Side-chain changes in a minibinder for a plasmid stabilization system protein

The target is a plasmid stabilization system protein from Agathobacter, or possibly one domain of it.

Target sequence: MKYNVDISPDAKKELNNYISGAMEFGSESVSKILDAFDECICILETTPNAGFDKLKYIPAKYKVIHLWKHYWMIFQIYEDEHCVKIDYVIDDRQNYGRFVH

Starting binder sequence: MDRKEMLELLLNIAPQMQEVFEDFGEGPPFEEIEEELSSRELRLLASFMKRNFEAFLEDDDDDDDDGDFTPEEREKYEIFLKKLDKFLEKVQ

All structures and outcomes here come from computation, and no affinity has been measured.

Candidate 1. With the starting binder as the template, F21->S + D23->E comes out behind in the prediction. Both positions lie in the binder's first helix. F21 rests on target A50, a contact the small, polar serine does not keep, while D23 only grazes target D53 and K54 and glutamate finds no steady partner. Binder E22 also loses its backbone hydrogen bond with target K54. Lost nonpolar packing is a plausible cost, though the changes are not tested separately.

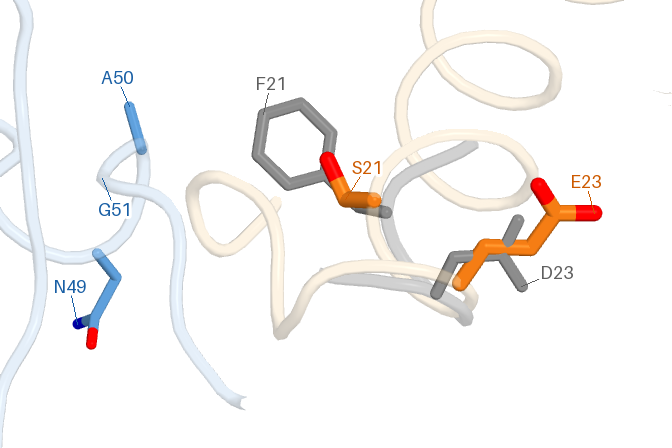
F21->S + D23->E beside target N49, A50 and G51, with old side chains in gray, new ones in orange and target residues in blue. In every panel, a dashed line is a polar contact in that particular model; a bond that most other predictions lack is treated as absent in the text.

Candidate 2. P28->I + F48->V + F56->Y also falls behind the template. In the template, loop residue P28 lies against target A50. From the third helix, F48 covers target I43 and I65, and F56 meets target F52, L55 and W72. The candidate cannot be placed on the target with confidence, so its contacts are unknown. Three nonpolar patches are altered at once, and none can be singled out.

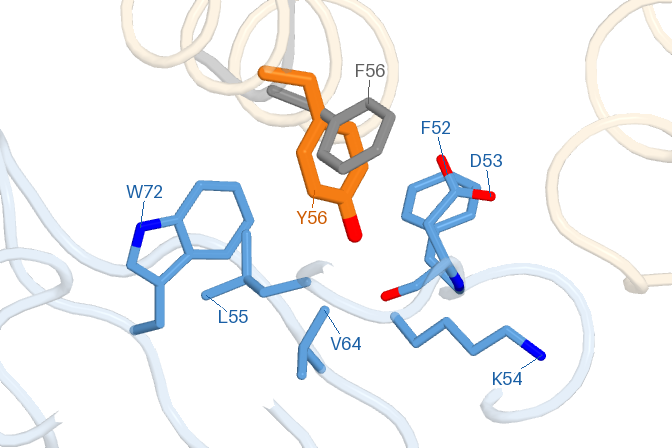
F56->Y with target F52, D53, K54, L55, V64 and W72.

Candidate 3. The prediction puts E36->Y + E41->I + D59->H behind. Binder E36, in the second helix, hydrogen-bonds to the backbone of target M1, which tyrosine merely brushes. Position 41 stays marginal. Histidine at loop position 59 removes a negative charge beside target D92 and reaches target L55, which looks helpful. However, binder F21, E22 and G25 lose their contacts with target A50, K54 and D53, perhaps outweighing that relief.

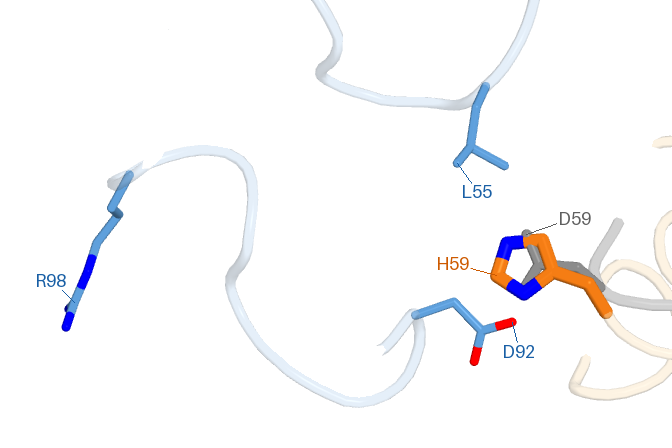
D59->H with target L55, D92 and R98.

Candidate 4. F24->M + E41->R + D59->L comes out behind. Methionine in the first helix keeps F24's backbone hydrogen bond with target D53 and its packing on target F52, but gives up target L55. Leucine at 59 does reach target L55 and W72. Arginine at 41 touches target T46 while bringing a positive charge near target K2. Repulsion there and the loss of the ring at 24 may offset what leucine adds.

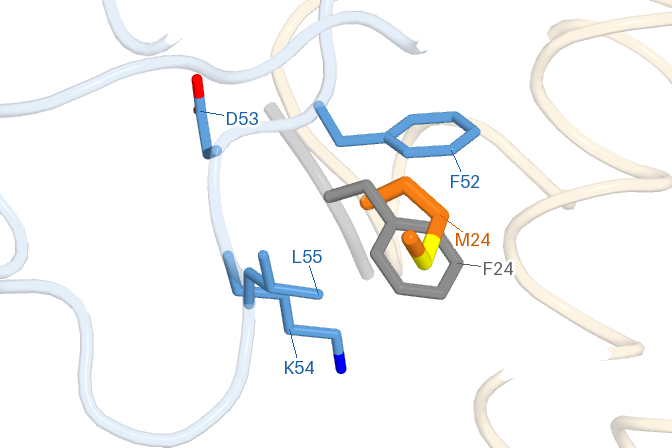
F24->M with target F52, D53, K54 and L55.

Candidate 5. R51->Q + A55->Q + F56->H lands far behind, with no reliable model of the complex. All three positions are on the third helix. In the template, R51 forms a salt bridge with target E39, A55 sits against target H66 and W72, and F56 meets target F52, L55 and W72. Glutamine cannot supply arginine's charge, and the other changes put polar groups against a largely nonpolar surface. Any of these could contribute.

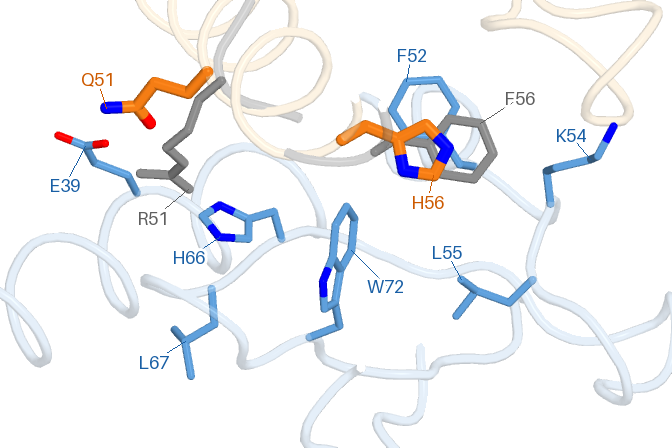
R51->Q + F56->H with target E39, F52, K54, L55, H66, L67 and W72.

Candidate 6. For F24->Y + G27->T + L44->H, the outcome is again behind the template. The binder's backbone hydrogen bonds from position 24 to target D53 and from loop position 27 to target N49 both disappear. Glycine can adopt backbone angles that threonine resists, which may explain the latter. Histidine at 44 loses leucine's contact with target I43. New contacts, including a salt bridge from binder E26 to target K63, apparently do not compensate.

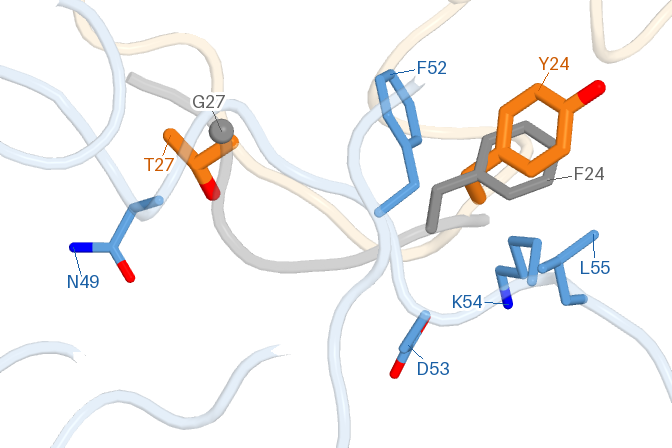
F24->Y + G27->T with target N49, F52, D53, K54 and L55.

Candidate 7. F48->V + D59->I comes out about level, and the template stays. Valine still reaches target I43 and I65, so that patch does not seem to require a ring. Isoleucine removes the like-charge pairing with target D92 and adds packing on target W72. Elsewhere, binder D63 gains a salt bridge with target K56, while binder E22 and G25 lose backbone hydrogen bonds. The gains and losses may roughly cancel.

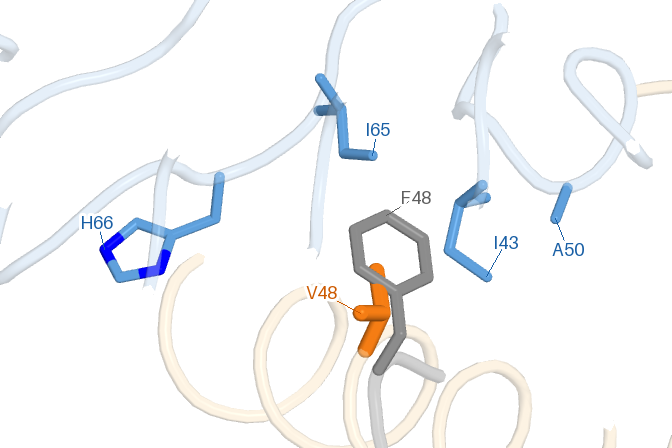
F48->V with target I43, A50, I65 and H66.

Candidate 8. E22->P + F48->V + D65->E finishes far behind and yields no trustworthy placement. Valine at 48 was tolerated in candidate 7, and loop residue D65 has no steady partner, so suspicion falls on position 22. In the template, E22 makes a backbone hydrogen bond with target K54. Proline lacks an amide hydrogen and restricts the backbone, so it may distort this part of the first helix.

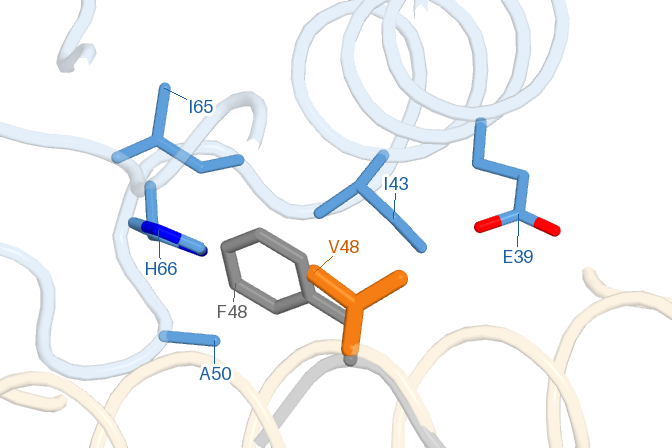
F48->V with target E39, I43, A50, I65 and H66.

Candidate 9. G25->Y + F48->Y + A55->F comes out behind in the prediction. Tyrosine at 48 adds hydrogen bonds to the backbone of target G51 and V64. Tyrosine at 25, however, trades a backbone hydrogen bond with target D53 for packing on target N49 and A50, and phenylalanine at 55 keeps target W72 but loses H66. The binder shifts, and its F21 and P28 leave target A50. The added bulk seems to displace existing contacts.

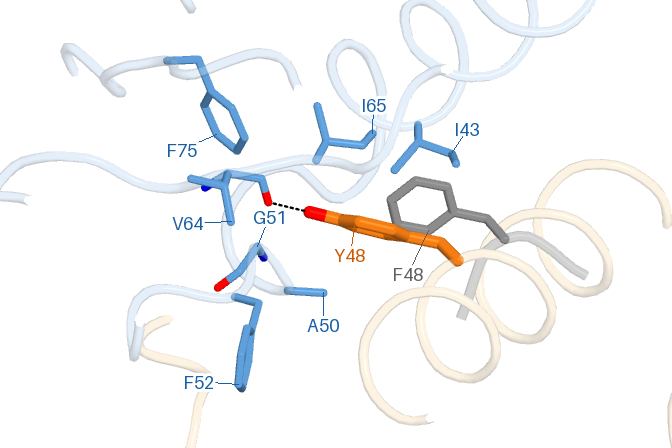
F48->Y with target I43, A50, G51, F52, V64, I65 and F75.

Candidate 10. The prediction leaves D23->F + L37->I far behind. Binder L37, in the loop before the third helix, rests on target T46 and T47, whereas D23 is at the fringe of the interface. The candidate has no dependable bound arrangement, so contacts cannot explain the drop. Isoleucine branches nearer the backbone than leucine and may fit poorly, or the new ring at 23 may disturb the first helix.

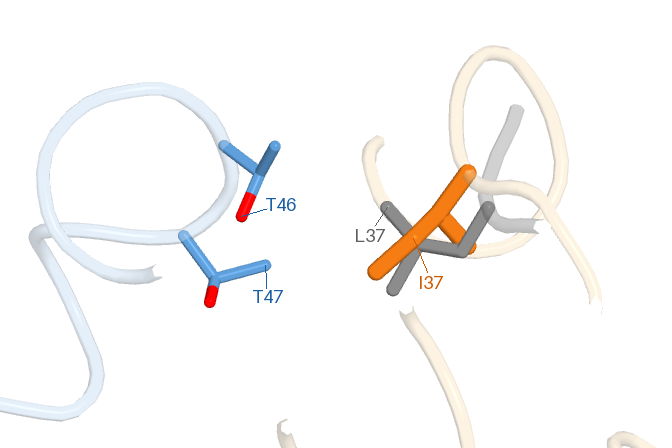
L37->I with target T46 and T47.

Candidate 11. S47->K + F53->L comes out ahead and becomes the template. Serine at 47, on the third helix, has no steady partner, but lysine is long enough to form a salt bridge with target E39, the acid that binder R51 pairs with in the starting design. Leucine at 53 preserves the packing on target F52, although binder N52 loses its own contact there. The added charge pair is an attractive explanation, but leucine may share the credit.

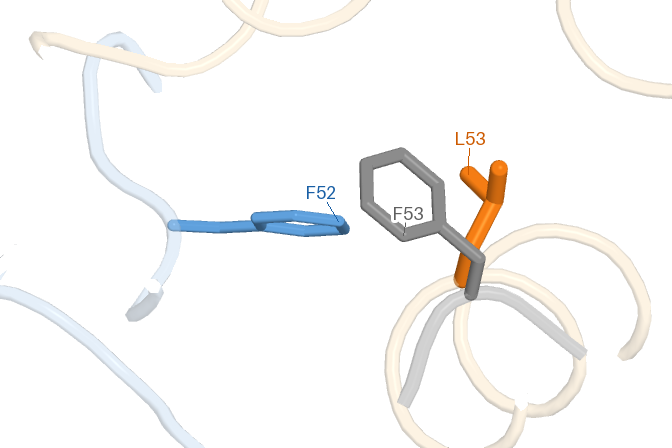
F53->L with target F52.

Candidate 12. Against this new template, L45->I + A55->L falls far behind. Binder L45 lies on target I43 and A55 lies against target H66 and W72, but the altered complex is too uncertain to show what replaces these contacts. Glutamine, phenylalanine and now leucine at 55 all appear in candidates that trail, suggesting little room there. Isoleucine's branching could also strain the helix at 45.

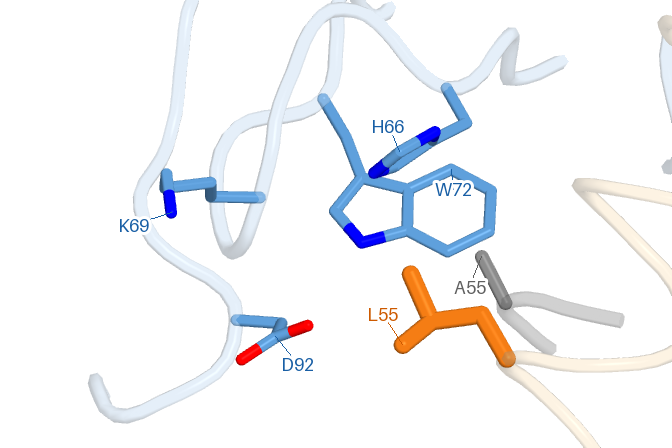
A55->L with target H66, K69, W72 and D92.

Candidate 13. F56->Y + D59->I + D62->E moves ahead in the prediction, and all three changes enter the template. Tyrosine keeps the ring's contacts with target F52, L55 and W72 and adds K54. Isoleucine replaces an acid near target D92 with nonpolar packing on target W72, while loop position 62 has no steady contact before or after. Broader packing and less repulsion probably help, but context matters: Y56 appeared in trailing candidate 2, and I59 in level candidate 7.

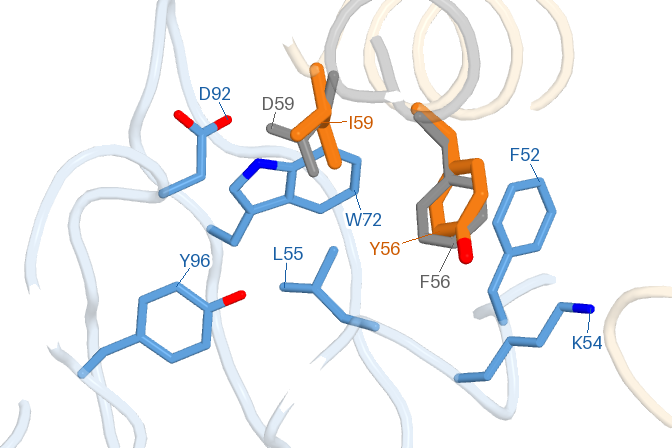
F56->Y + D59->I with target F52, K54, L55, W72, D92 and Y96.

Candidate 14. M17->I + E36->N + F48->V comes out ahead and is carried forward. Position 17, in the first helix, has no steady target contact, and asparagine at 36 gives up the hydrogen bond to target M1. Valine retains target I43 and I65 but releases A50. Nearby, binder K47, R51 and N52 gain packing on target E39, H66 and I65, respectively, although Y56 leaves target W72. A smaller residue at 48 may let the helix settle differently, but valine's mixed results argue against crediting it alone.

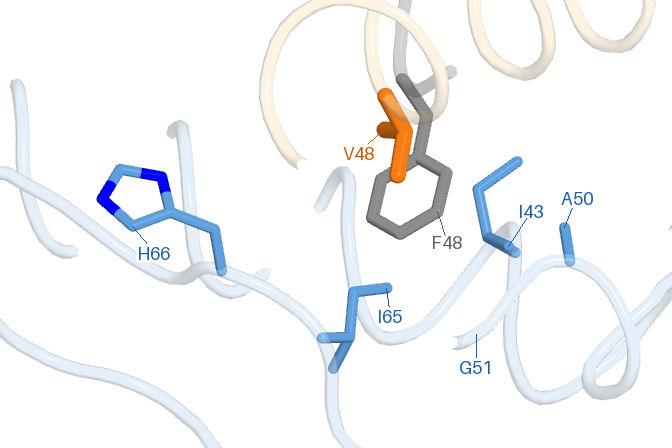
F48->V with target I43, A50, G51, I65 and H66.

Candidate 15. With P28->I + E32->S + K82->Q, the binder ends up far behind the updated template. Neither position 32, in the second helix, nor 82, in the fourth, steadily touches the target. Isoleucine at 28 still meets target A50, yet binder E26 loses its packing on target N49 and G27 loses its backbone hydrogen bond to that residue. Proline's likely contribution is to hold the loop in shape so that its neighbors can engage.

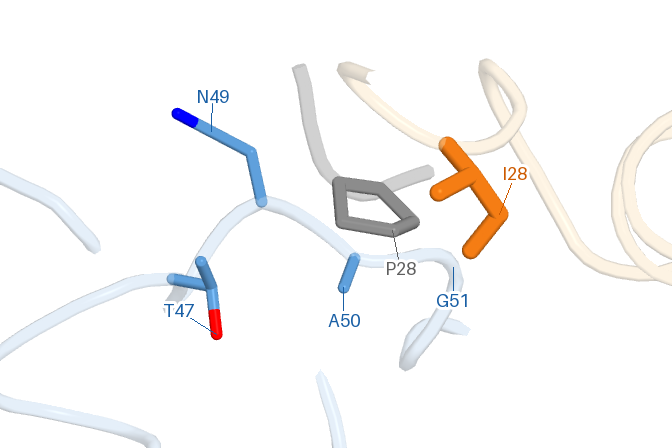
P28->I with target T47, N49, A50 and G51.

Candidate 16. E26->P + R40->Q + L53->F trails the template in the prediction. Proline at loop position 26 still touches target N49, and the restored phenylalanine at 53 still meets target F52. Glutamine at 40 loses only a glancing contact with target C42. These small differences do not explain the outcome. It is consistent with leucine being preferable at 53, but that change is not isolated.

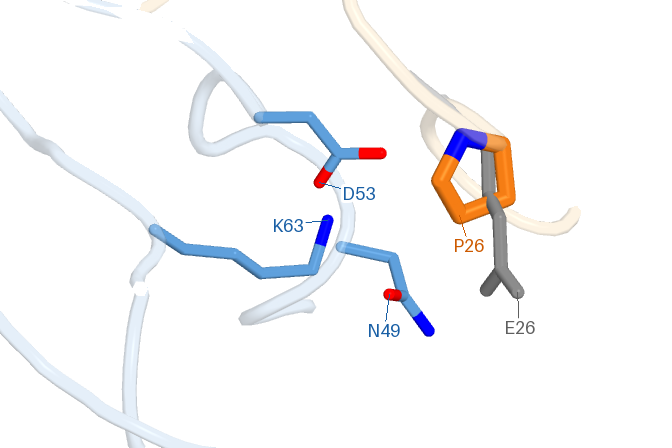
E26->P with target N49, D53 and K63.

Candidate 17. P28->I + M49->V + D68->M comes out far behind. Position 49 only skims target A50 with either side chain, and 68 has no steady partner. This time isoleucine at 28 loses target A50. Binder E26 and G27 again let go of target N49, and F24 loses its backbone hydrogen bond with target D53. Similar damage with different accompanying changes strengthens the inference that P28 organizes this loop.

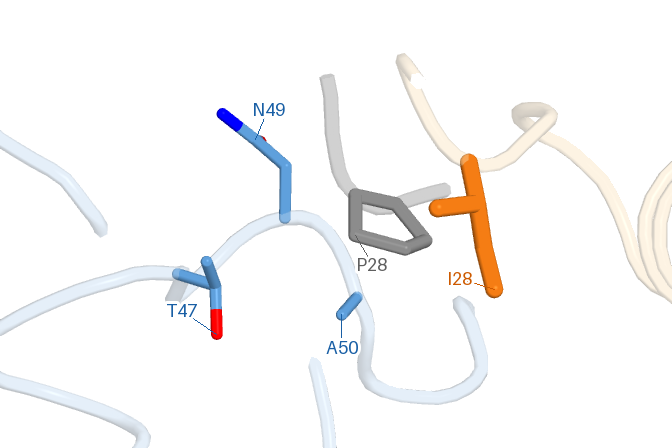
P28->I with target T47, N49 and A50.

The best design is candidate 14, which carries M17->I + E36->N + S47->K + F48->V + F53->L + F56->Y + D59->I + D62->E. It comes out far ahead of the starting binder in the prediction, and its interface is modelled with confidence.

Final binder sequence: MDRKEMLELLLNIAPQIQEVFEDFGEGPPFEEIEENLSSRELRLLAKVMKRNLEAYLEIDDEDDDDGDFTPEEREKYEIFLKKLDKFLEKVQ

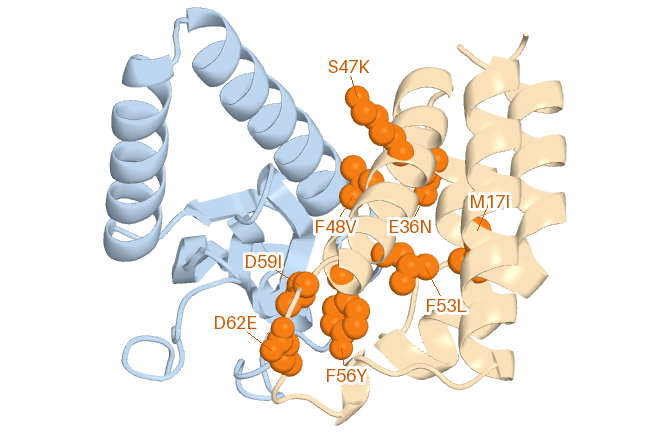
The final complex, with the target in pale blue, the binder in pale orange and side chains that differ from the start as orange spheres.

The predictions favor a binder whose third helix lays nonpolar side chains across the target: L45 and V48 on target I43, V48 also on target I65, L53 on target F52, and an aromatic residue at 56 on target F52 and L55. A small A55 suits target H66 and W72, and I59, just past the helix, offers a nonpolar neighbor to target W72 and D92. Polar contacts complete this face, with binder K47 and R51 pairing with target E39 and binder N52 hydrogen-bonding to the backbone of target H66.

The favored design also keeps the rings of F21 and F24 against target F52, and L37 against target T46 and T47. Backbone hydrogen bonds join binder F24 to target D53 and binder G27 to target N49, with P28 apparently supporting the loop.

The predictions argue against replacing G27 or P28, enlarging A55, putting proline at 22, removing the charge at 51, or placing like charges near target D92 or K2. Because the changes come in groups, these preferences are inferences, best supported at 28 and 55, where the pattern recurs.